Tuning an antibody against a death-on-curing family toxin

The target is a death-on-curing family toxin from a type II toxin-antitoxin system in Bacteroidota. The site considered here spans several helices and neighboring loops and strands, and mixes hydrophobic, polar and charged residues.

Target sequence: MITLDEVLQLHEKSIRDYEGSLGVRDMNLPESAVVRPLQSFGGTEFYPTPFDKAAAIIESIVRNHPFIDGNKRTGFLAGFALLYRVGLLIAADQEMAYNFVIDIASSNISFEDIGLWPQQNTQPISL

Starting antibody Fv: VH: QVQLVQSGAEVKKPGASVKVSCKAFGYTFDHYFIHWVRQAPGQGLEWVGWIFPLFGFTNYAQKFQGRVTMTRDTSISTAYMELSRLRSDDTAVYYCARDKSEFTAWGVLDYWGQGTMVTVSS VL: DIQMTQSPSSVSASVGDRVTIACRASQSISNDLNWYQQRPGKAPQLLIYAASTLQSGVPSRFSGSGSGTDFTLTINSLQPEDFATYYCQQSESTPLTFGGGTKLEIK

In silico complex, binder last:
Amino acid sequence: MITLDEVLQLHEKSIRDYEGSLGVRDMNLPESAVVRPLQSFGGTEFYPTPFDKAAAIIESIVRNHPFIDGNKRTGFLAGFALLYRVGLLIAADQEMAYNFVIDIASSNISFEDIGLWPQQNTQPISL
Amino acid sequence: QVQLVQSGAEVKKPGASVKVSCKAFGYTFDHYFIHWVRQAPGQGLEWVGWIFPLFGFTNYAQKFQGRVTMTRDTSISTAYMELSRLRSDDTAVYYCARDKSEFTAWGVLDYWGQGTMVTVSS
Amino acid sequence: DIQMTQSPSSVSASVGDRVTIACRASQSISNDLNWYQQRPGKAPQLLIYAASTLQSGVPSRFSGSGSGTDFTLTINSLQPEDFATYYCQQSESTPLTFGGGTKLEIK
């Protein structure tokens, strides 16, 4: 999983050397984003697969804008790190990754399809 | 202008280890994957693996798994590749190369270091 | 692993000639095929990526074509600086794999 401190560090790094404002809009928003993948009801996880968990954190950061700037890059990198830690590497070029995140930001993709994208765009790796 | 500058040639005995450095200039080091590729004398190119400097995440070709370690120091924009338990067939020029894609491993290698010759002989 | 096969292994040509180099993948790699030039004693340099897209700064006499399993690098009107070894490489999946190379020699 990925922690709040890690997401905050990703935010800082994602806007380094770019024109954009560092900062958190409301600390509850990035806290909610890191907790969402772990949510359950009655012992059943809402996001049981790594792809579902990645979709949850990516969507929460990209759409709910916990940061002043860099939400798209931070959201994508949070999903990337989450998947890598379970041995799944996103294998897409920069244009494919950009278009995926834009579709999330513009609400042109369902939550189910946000989870499908990494299923189709990752490969297993040895950790 | 993007540039990768590697450490100098090494001569090693079988069983030793070697660590090659690759210093990056002219771009945001943390944001681009660094690949390592080797070329034995008179031979073609062989991919060793990559490191993503932002997280320090790595992926190694299975042939090198257990013998190669890739690291980085982001404060000096430098990637490292260490190869252990050297054999004579590890004799090669070792290149670092940047992935063209920011934040993803596309596998298109747009800028290369000058190469580091590693010679393993008794 | 995806194997990459280049042909020919060497070719002799004169300045001004047109040369074609073939590359075949052991399975479909879509358009994830890149070409590199390596001059003697130098690192490889990217020429073409995504099968047909010229890297910035590469002369227009270089072109690439193909998709799936069969790819071609074409050099129109060879110049003295083009005598080098050429490698194809797939970027569809890891491990990244290279063709065996094609050495282009002056006749």

Antibody residues are marked HC (heavy chain) or LC (light chain), and unmarked residues belong to the target. Numbering is sequential along each chain. Each step mutates the baseline, the best design so far. However plausible they look, all structures and binding effects here are computed, not measured.

1. Does HC H31D improve, impair or maintain binding? Prediction: It likely maintains it. In CDR-H1, the histidine hydrogen-bonds to the K13 backbone and rests against Y18. Aspartate gives up both contacts and sits near the similarly charged D17. A new contact between HC F103 and F76 may offset the cost. The starting design remains the baseline.

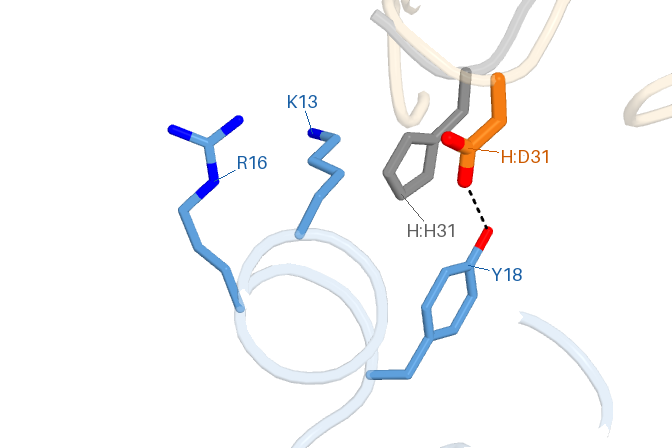
HC H31D is shown with the old side chain in gray, the new one in orange, and target K13, R16 and Y18 in blue. Throughout, dashed lines are the polar contacts of just the one model drawn; the discussion ignores those that don't recur across predictions.

2. Is it fair to say that HC F33W with HC T58A outperforms the baseline? Prediction: No, it underperforms badly and is dropped. In the baseline, HC F33 in CDR-H1 touches F80, and the backbone of HC T58 in CDR-H2 hydrogen-bonds to Y84. The variant cannot be placed reliably on the target. Tryptophan may crowd F80, but the two mutations cannot be judged separately.

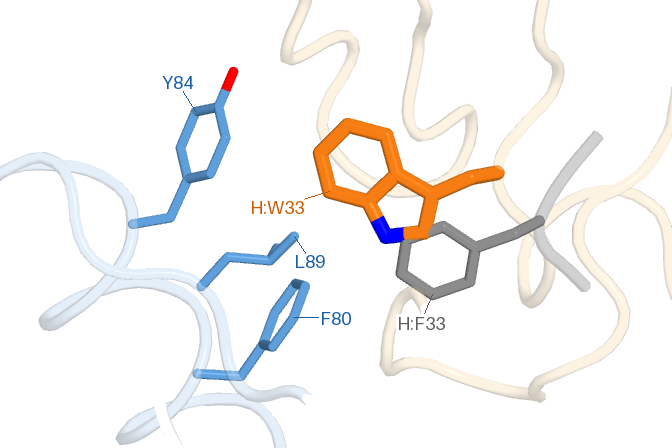
HC F33W is shown with target F80, Y84 and L89.

3. What does HC F103M do to binding? Prediction: Nothing notable; binding holds steady. Methionine lies against R73 and L77 just as phenylalanine does, suggesting that this CDR-H3 position can use a hydrophobic side chain without a ring. Elsewhere, LC T94 loses its hydrogen bond to Q123. The baseline keeps phenylalanine.

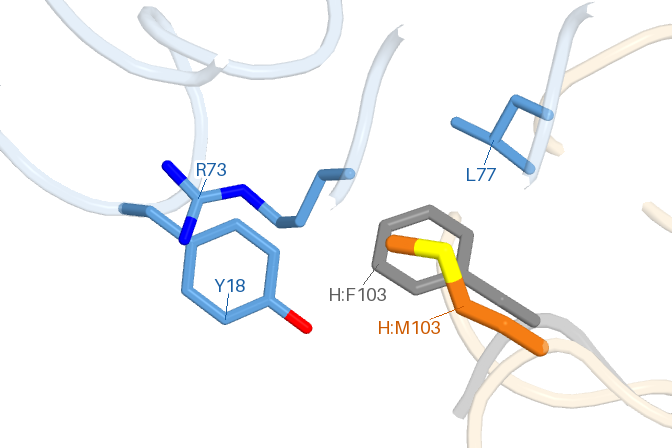
HC F103M appears beside target Y18, R73 and L77.

4. In which direction does HC A105N push binding? Prediction: Upward. This CDR-H3 alanine has no consistent target contact, whereas asparagine just grazes L89 and A92. HC E102 also settles against Y18, while HC N59 loses touch with I125. These small shifts do not clearly explain the gain. HC A105N joins the baseline.

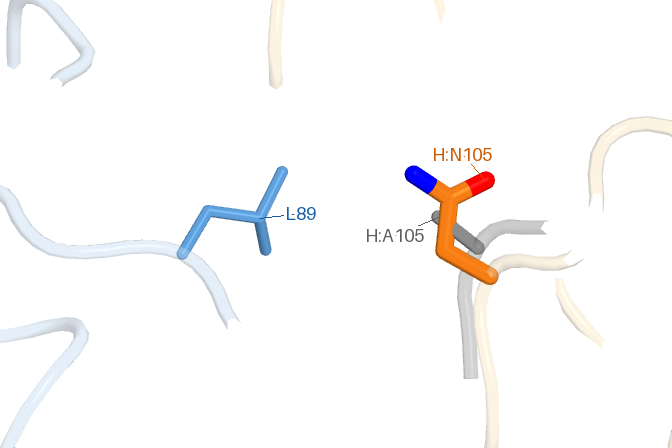
HC A105N is shown with target L89.

5. Could you check whether HC F57S gives the target a stronger partner? Prediction: No, a far weaker one. This CDR-H2 phenylalanine covers a hydrophobic helical patch formed by F80, A81 and Y84. Small, polar serine probably leaves that patch bare, and no dependable bound arrangement emerges. The baseline stands.

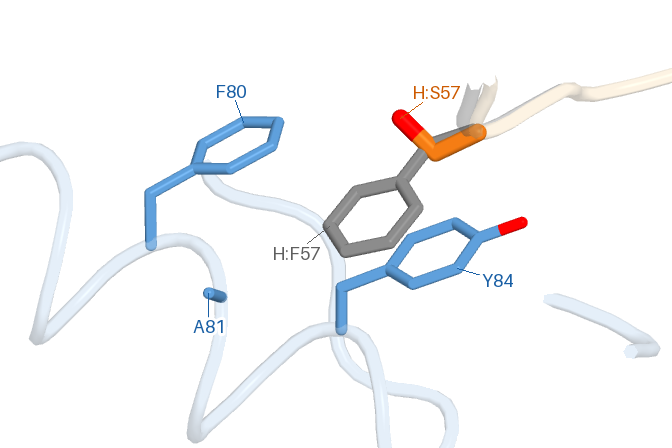
HC F57S is laid onto the earlier design's pose, beside target F80, A81 and Y84.

6. Do HC H31Q and HC F57Y together improve, impair or maintain binding? Prediction: They likely impair it severely. The baseline histidine meets K13, S14 and Y18, and the phenylalanine meets F80, A81 and Y84, but the variant's placement is uncertain. Tyrosine's hydroxyl may suit the hydrophobic patch poorly, though glutamine could also be responsible. Neither is kept.

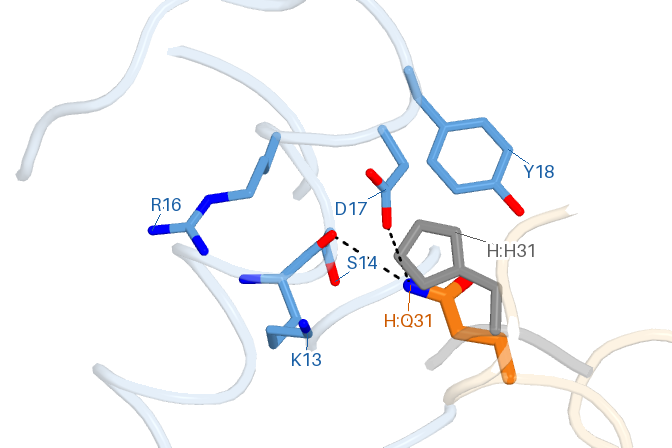
HC H31Q appears with target K13, S14, R16, D17 and Y18.

7. Does the HC F57M variant outperform the baseline? Prediction: No, it falls far short and is discarded. Methionine is hydrophobic, yet replacing the ring over F80, A81 and Y84 leaves no convincing complex. Together with the serine result, this suggests that shape matters here as well as hydrophobicity. The same swap is tolerated at HC 103, so a substitution's effect depends on its surroundings.

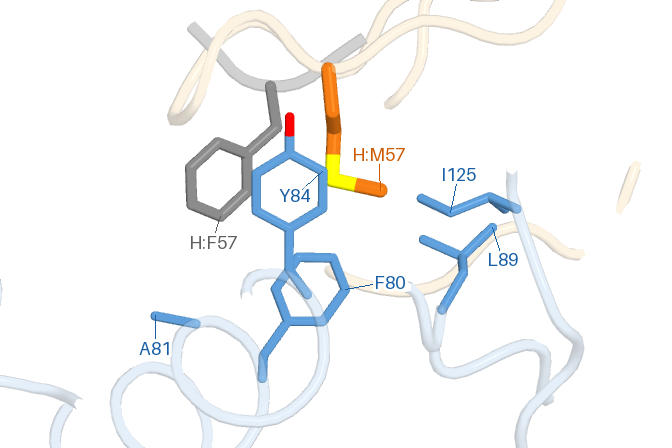
HC F57M is shown with target F80, A81, Y84, L89 and I125.

8. What do HC S101R and HC F103Y together do to binding? Prediction: They weaken it greatly. In the baseline CDR-H3, serine brushes Q94, and phenylalanine rests on S14, R73 and L77. The variant finds no reliable fit. Arginine's bulk or charge, tyrosine's hydroxyl, or both mutations could be the cause. The baseline is unchanged.

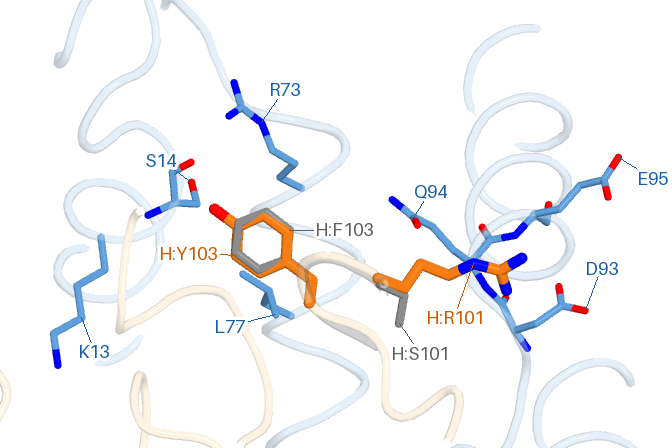
HC S101R and HC F103Y are laid onto the earlier design's pose, near target K13, S14, R73, L77, D93, Q94 and E95.

9. In which direction does HC S101L push binding? Prediction: Sharply downward, so serine stays. Although serine makes only light contact with Q94, the leucine variant has no trustworthy bound structure. A bulky hydrophobic group may not fit beside this polar part of the target. A light contact evidently does not make a position free to vary.

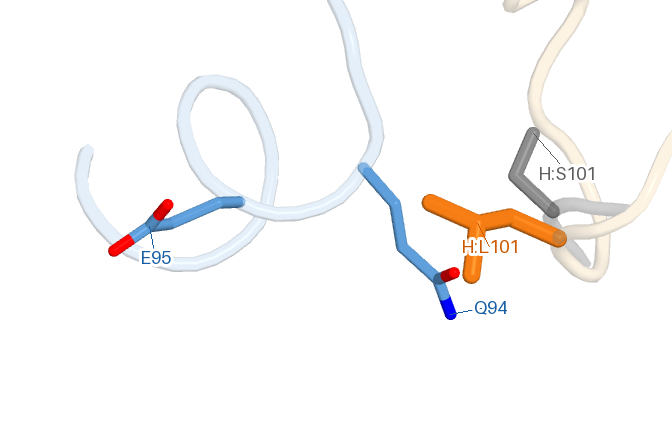
HC S101L is laid onto the earlier design's pose, beside target Q94 and E95.

10. Do HC L54I and LC T94F give the target a stronger partner? Prediction: Yes, a stronger one. In CDR-H2, isoleucine keeps leucine's packing and backbone hydrogen bond with K13, but trades L77 for L10. In CDR-L3, threonine's hydrogen bond to Q123 gives way to one from the phenylalanine backbone, and the new residue lies against L89 and Q123. Added hydrophobic contact plausibly helps, though this step cannot divide the credit. Both mutations enter the baseline.

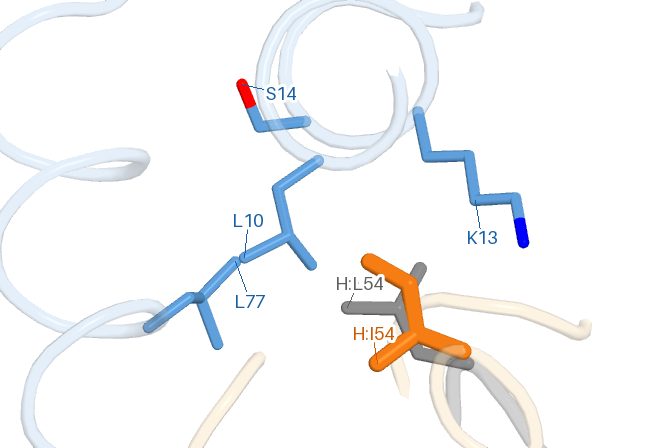
HC L54I appears with target L10, K13, S14 and L77.

11. Would you expect HC I54P with HC F57W to improve, impair or maintain binding? Prediction: The pair likely impairs it heavily. The baseline residues touch L10 and K13, and F80, A81 and Y84, respectively, while the variant's contacts cannot be assigned with confidence. Proline may distort CDR-H2 and tryptophan may be too large, but neither is tested alone. Both are dropped.

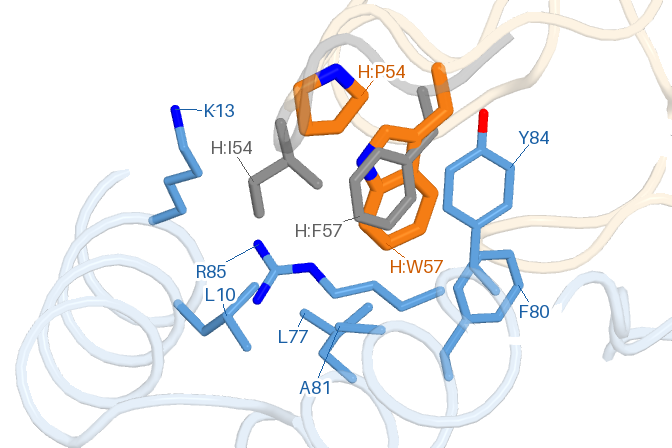
HC I54P and HC F57W are shown with target L10, K13, L77, F80, A81, Y84 and R85.

12. Does HC H31D, made on the current baseline, outperform it? Prediction: No, it underperforms. Histidine's bond to the K13 backbone and packing with Y18 give way to a hydrogen bond with Y18 and a salt bridge with R73, but aspartate again lies near D17. Nearby, the HC D30 salt bridge to R16 disappears, as do hydrogen bonds from HC T28 to D17 and HC I54 to K13. Those losses may explain why a mutation that is neutral in step 1 now costs something. Histidine stays.

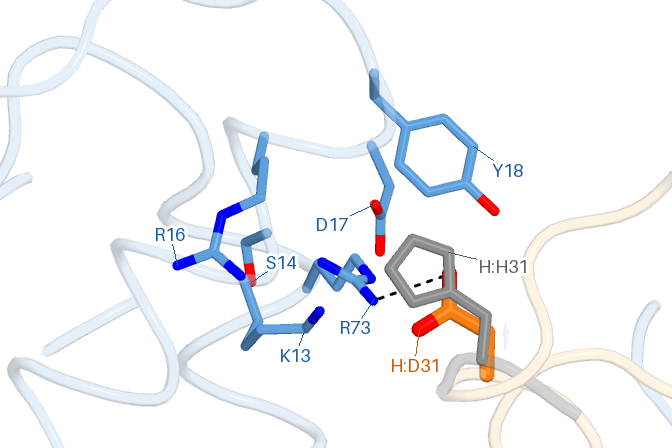
HC H31D appears with target K13, S14, R16, D17, Y18 and R73.

13. What does HC E102V do to binding? Prediction: It weakens it. This CDR-H3 glutamate both hydrogen-bonds to Y18 and leans against it. Valine instead contacts Q94, bonding to it through its own backbone. That apparently does not make up for losing a long polar side chain that reaches Y18, and glutamate is retained.

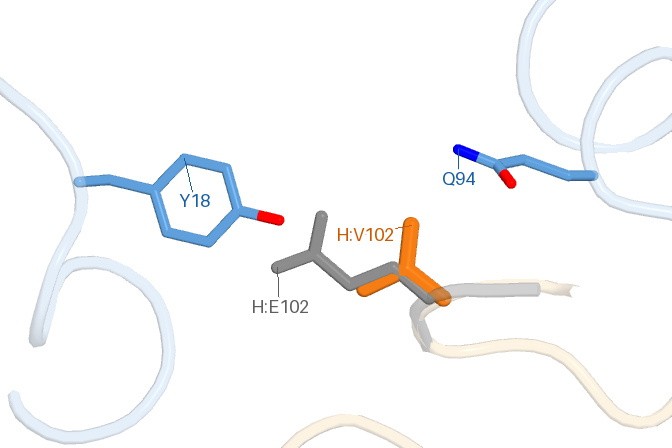
HC E102V is shown with target Y18 and Q94.

14. Which way does HC W106T push binding? Prediction: Upward. Both side chains contact D93 from CDR-H3. With threonine, HC T104 meets Q94, HC N59 regains I125, and the framework residue HC R72 no longer sits near the similarly positive K13. The smaller residue may let the surrounding interface settle more comfortably. HC W106T joins the baseline.

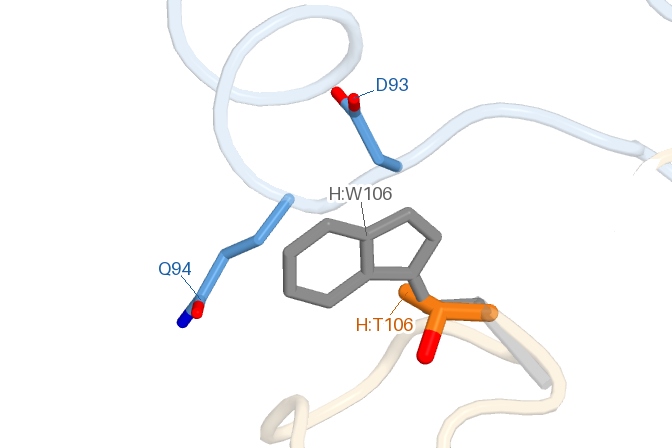
HC W106T appears beside target D93 and Q94.

15. Can you tell whether HC S101D gives the target a stronger partner? Prediction: Yes, a stronger partner. Serine in this baseline hydrogen-bonds to Q94, whereas aspartate bonds to the Q94 backbone and also packs against that residue. This fit seems to outweigh its closeness to negative D93 and the return of HC R72 near K13. Unlike leucine, aspartate offers a compact side chain that accepts hydrogen bonds. It is carried forward.

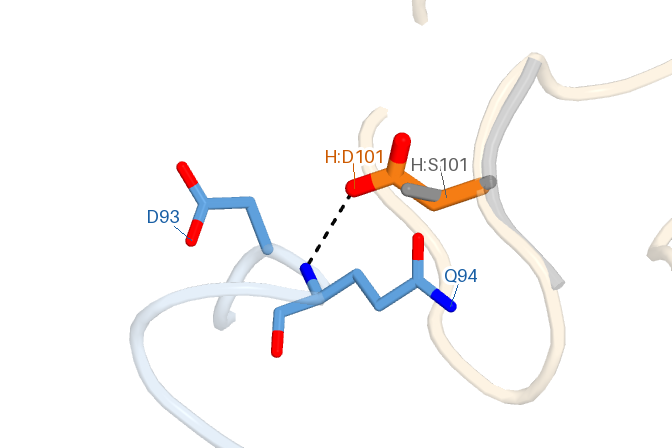
HC S101D is shown with target D93 and Q94.

16. Does the reversion LC F94T improve, impair or maintain binding? Prediction: It likely impairs it. Phenylalanine rests on L89, whereas threonine only skims Q123 and I125. Elsewhere, HC I54 regains its backbone bond to K13, and HC T28 loses packing with D17. This isolates one mutation from step 10 and suggests that the ring contributes in its own right. Phenylalanine stays.

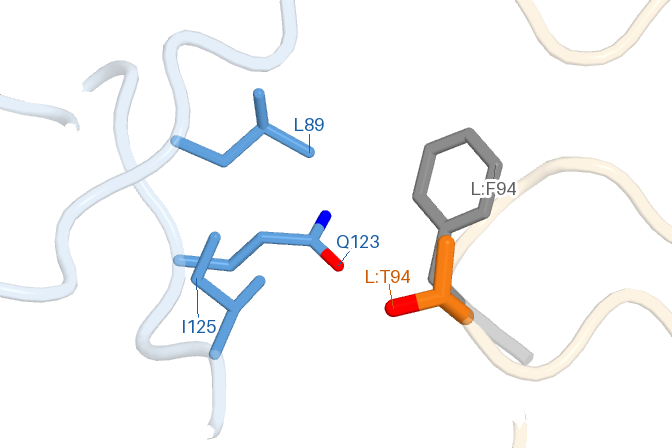
LC F94T appears with target L89, Q123 and I125.

The best design overall is the baseline from step 15, which carries HC L54I, HC S101D, HC A105N, HC W106T and LC T94F. It is predicted to bind far better than the start, and its interface is modelled with confidence.

Final sequences: VH: QVQLVQSGAEVKKPGASVKVSCKAFGYTFDHYFIHWVRQAPGQGLEWVGWIFPIFGFTNYAQKFQGRVTMTRDTSISTAYMELSRLRSDDTAVYYCARDKDEFTNTGVLDYWGQGTMVTVSS VL: DIQMTQSPSSVSASVGDRVTIACRASQSISNDLNWYQQRPGKAPQLLIYAASTLQSGVPSRFSGSGSGTDFTLTINSLQPEDFATYYCQQSESFPLTFGGGTKLEIK

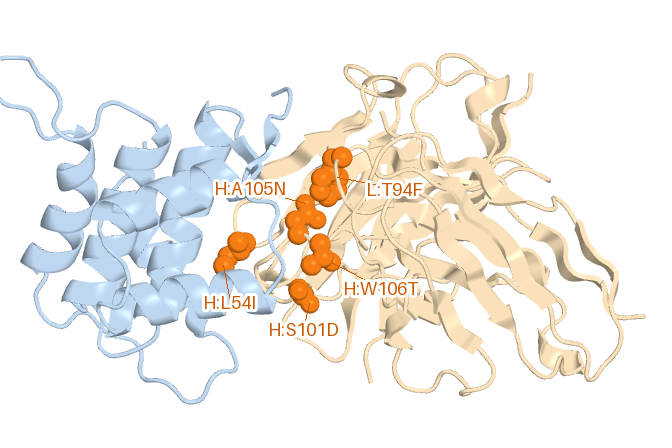
The whole final complex shows the target in pale blue and the antibody in pale orange, with side chains that differ from the start as orange spheres.

What does this target want from a binder? The predictions favor an aromatic core over its hydrophobic helices, with HC F33, HC W50, HC F52, HC F55 and HC F57 together covering L10, L77, F80, A81 and Y84. Around that core they favor hydrophobic side chains: phenylalanine at LC 94 against L89, and phenylalanine or methionine at HC 103 against R73 and L77. HC I54 fits beside L10 and K13, though its own benefit is untested.

At the polar edges, the predictions favor histidine at HC 31 and glutamate at HC 102, both near Y18. Along the stretch from A92 to Q94 they favor compact polar residues: aspartate at HC 101, threonine at HC 106 and, for unclear reasons, asparagine at HC 105.

They argue against replacing HC F57, where serine and methionine each fare very poorly, as do pairs of mutations that include tyrosine or tryptophan there. They also disfavor leucine at HC 101, valine at HC 102, and aspartate at HC 31, which is neutral at best beside the target's D17.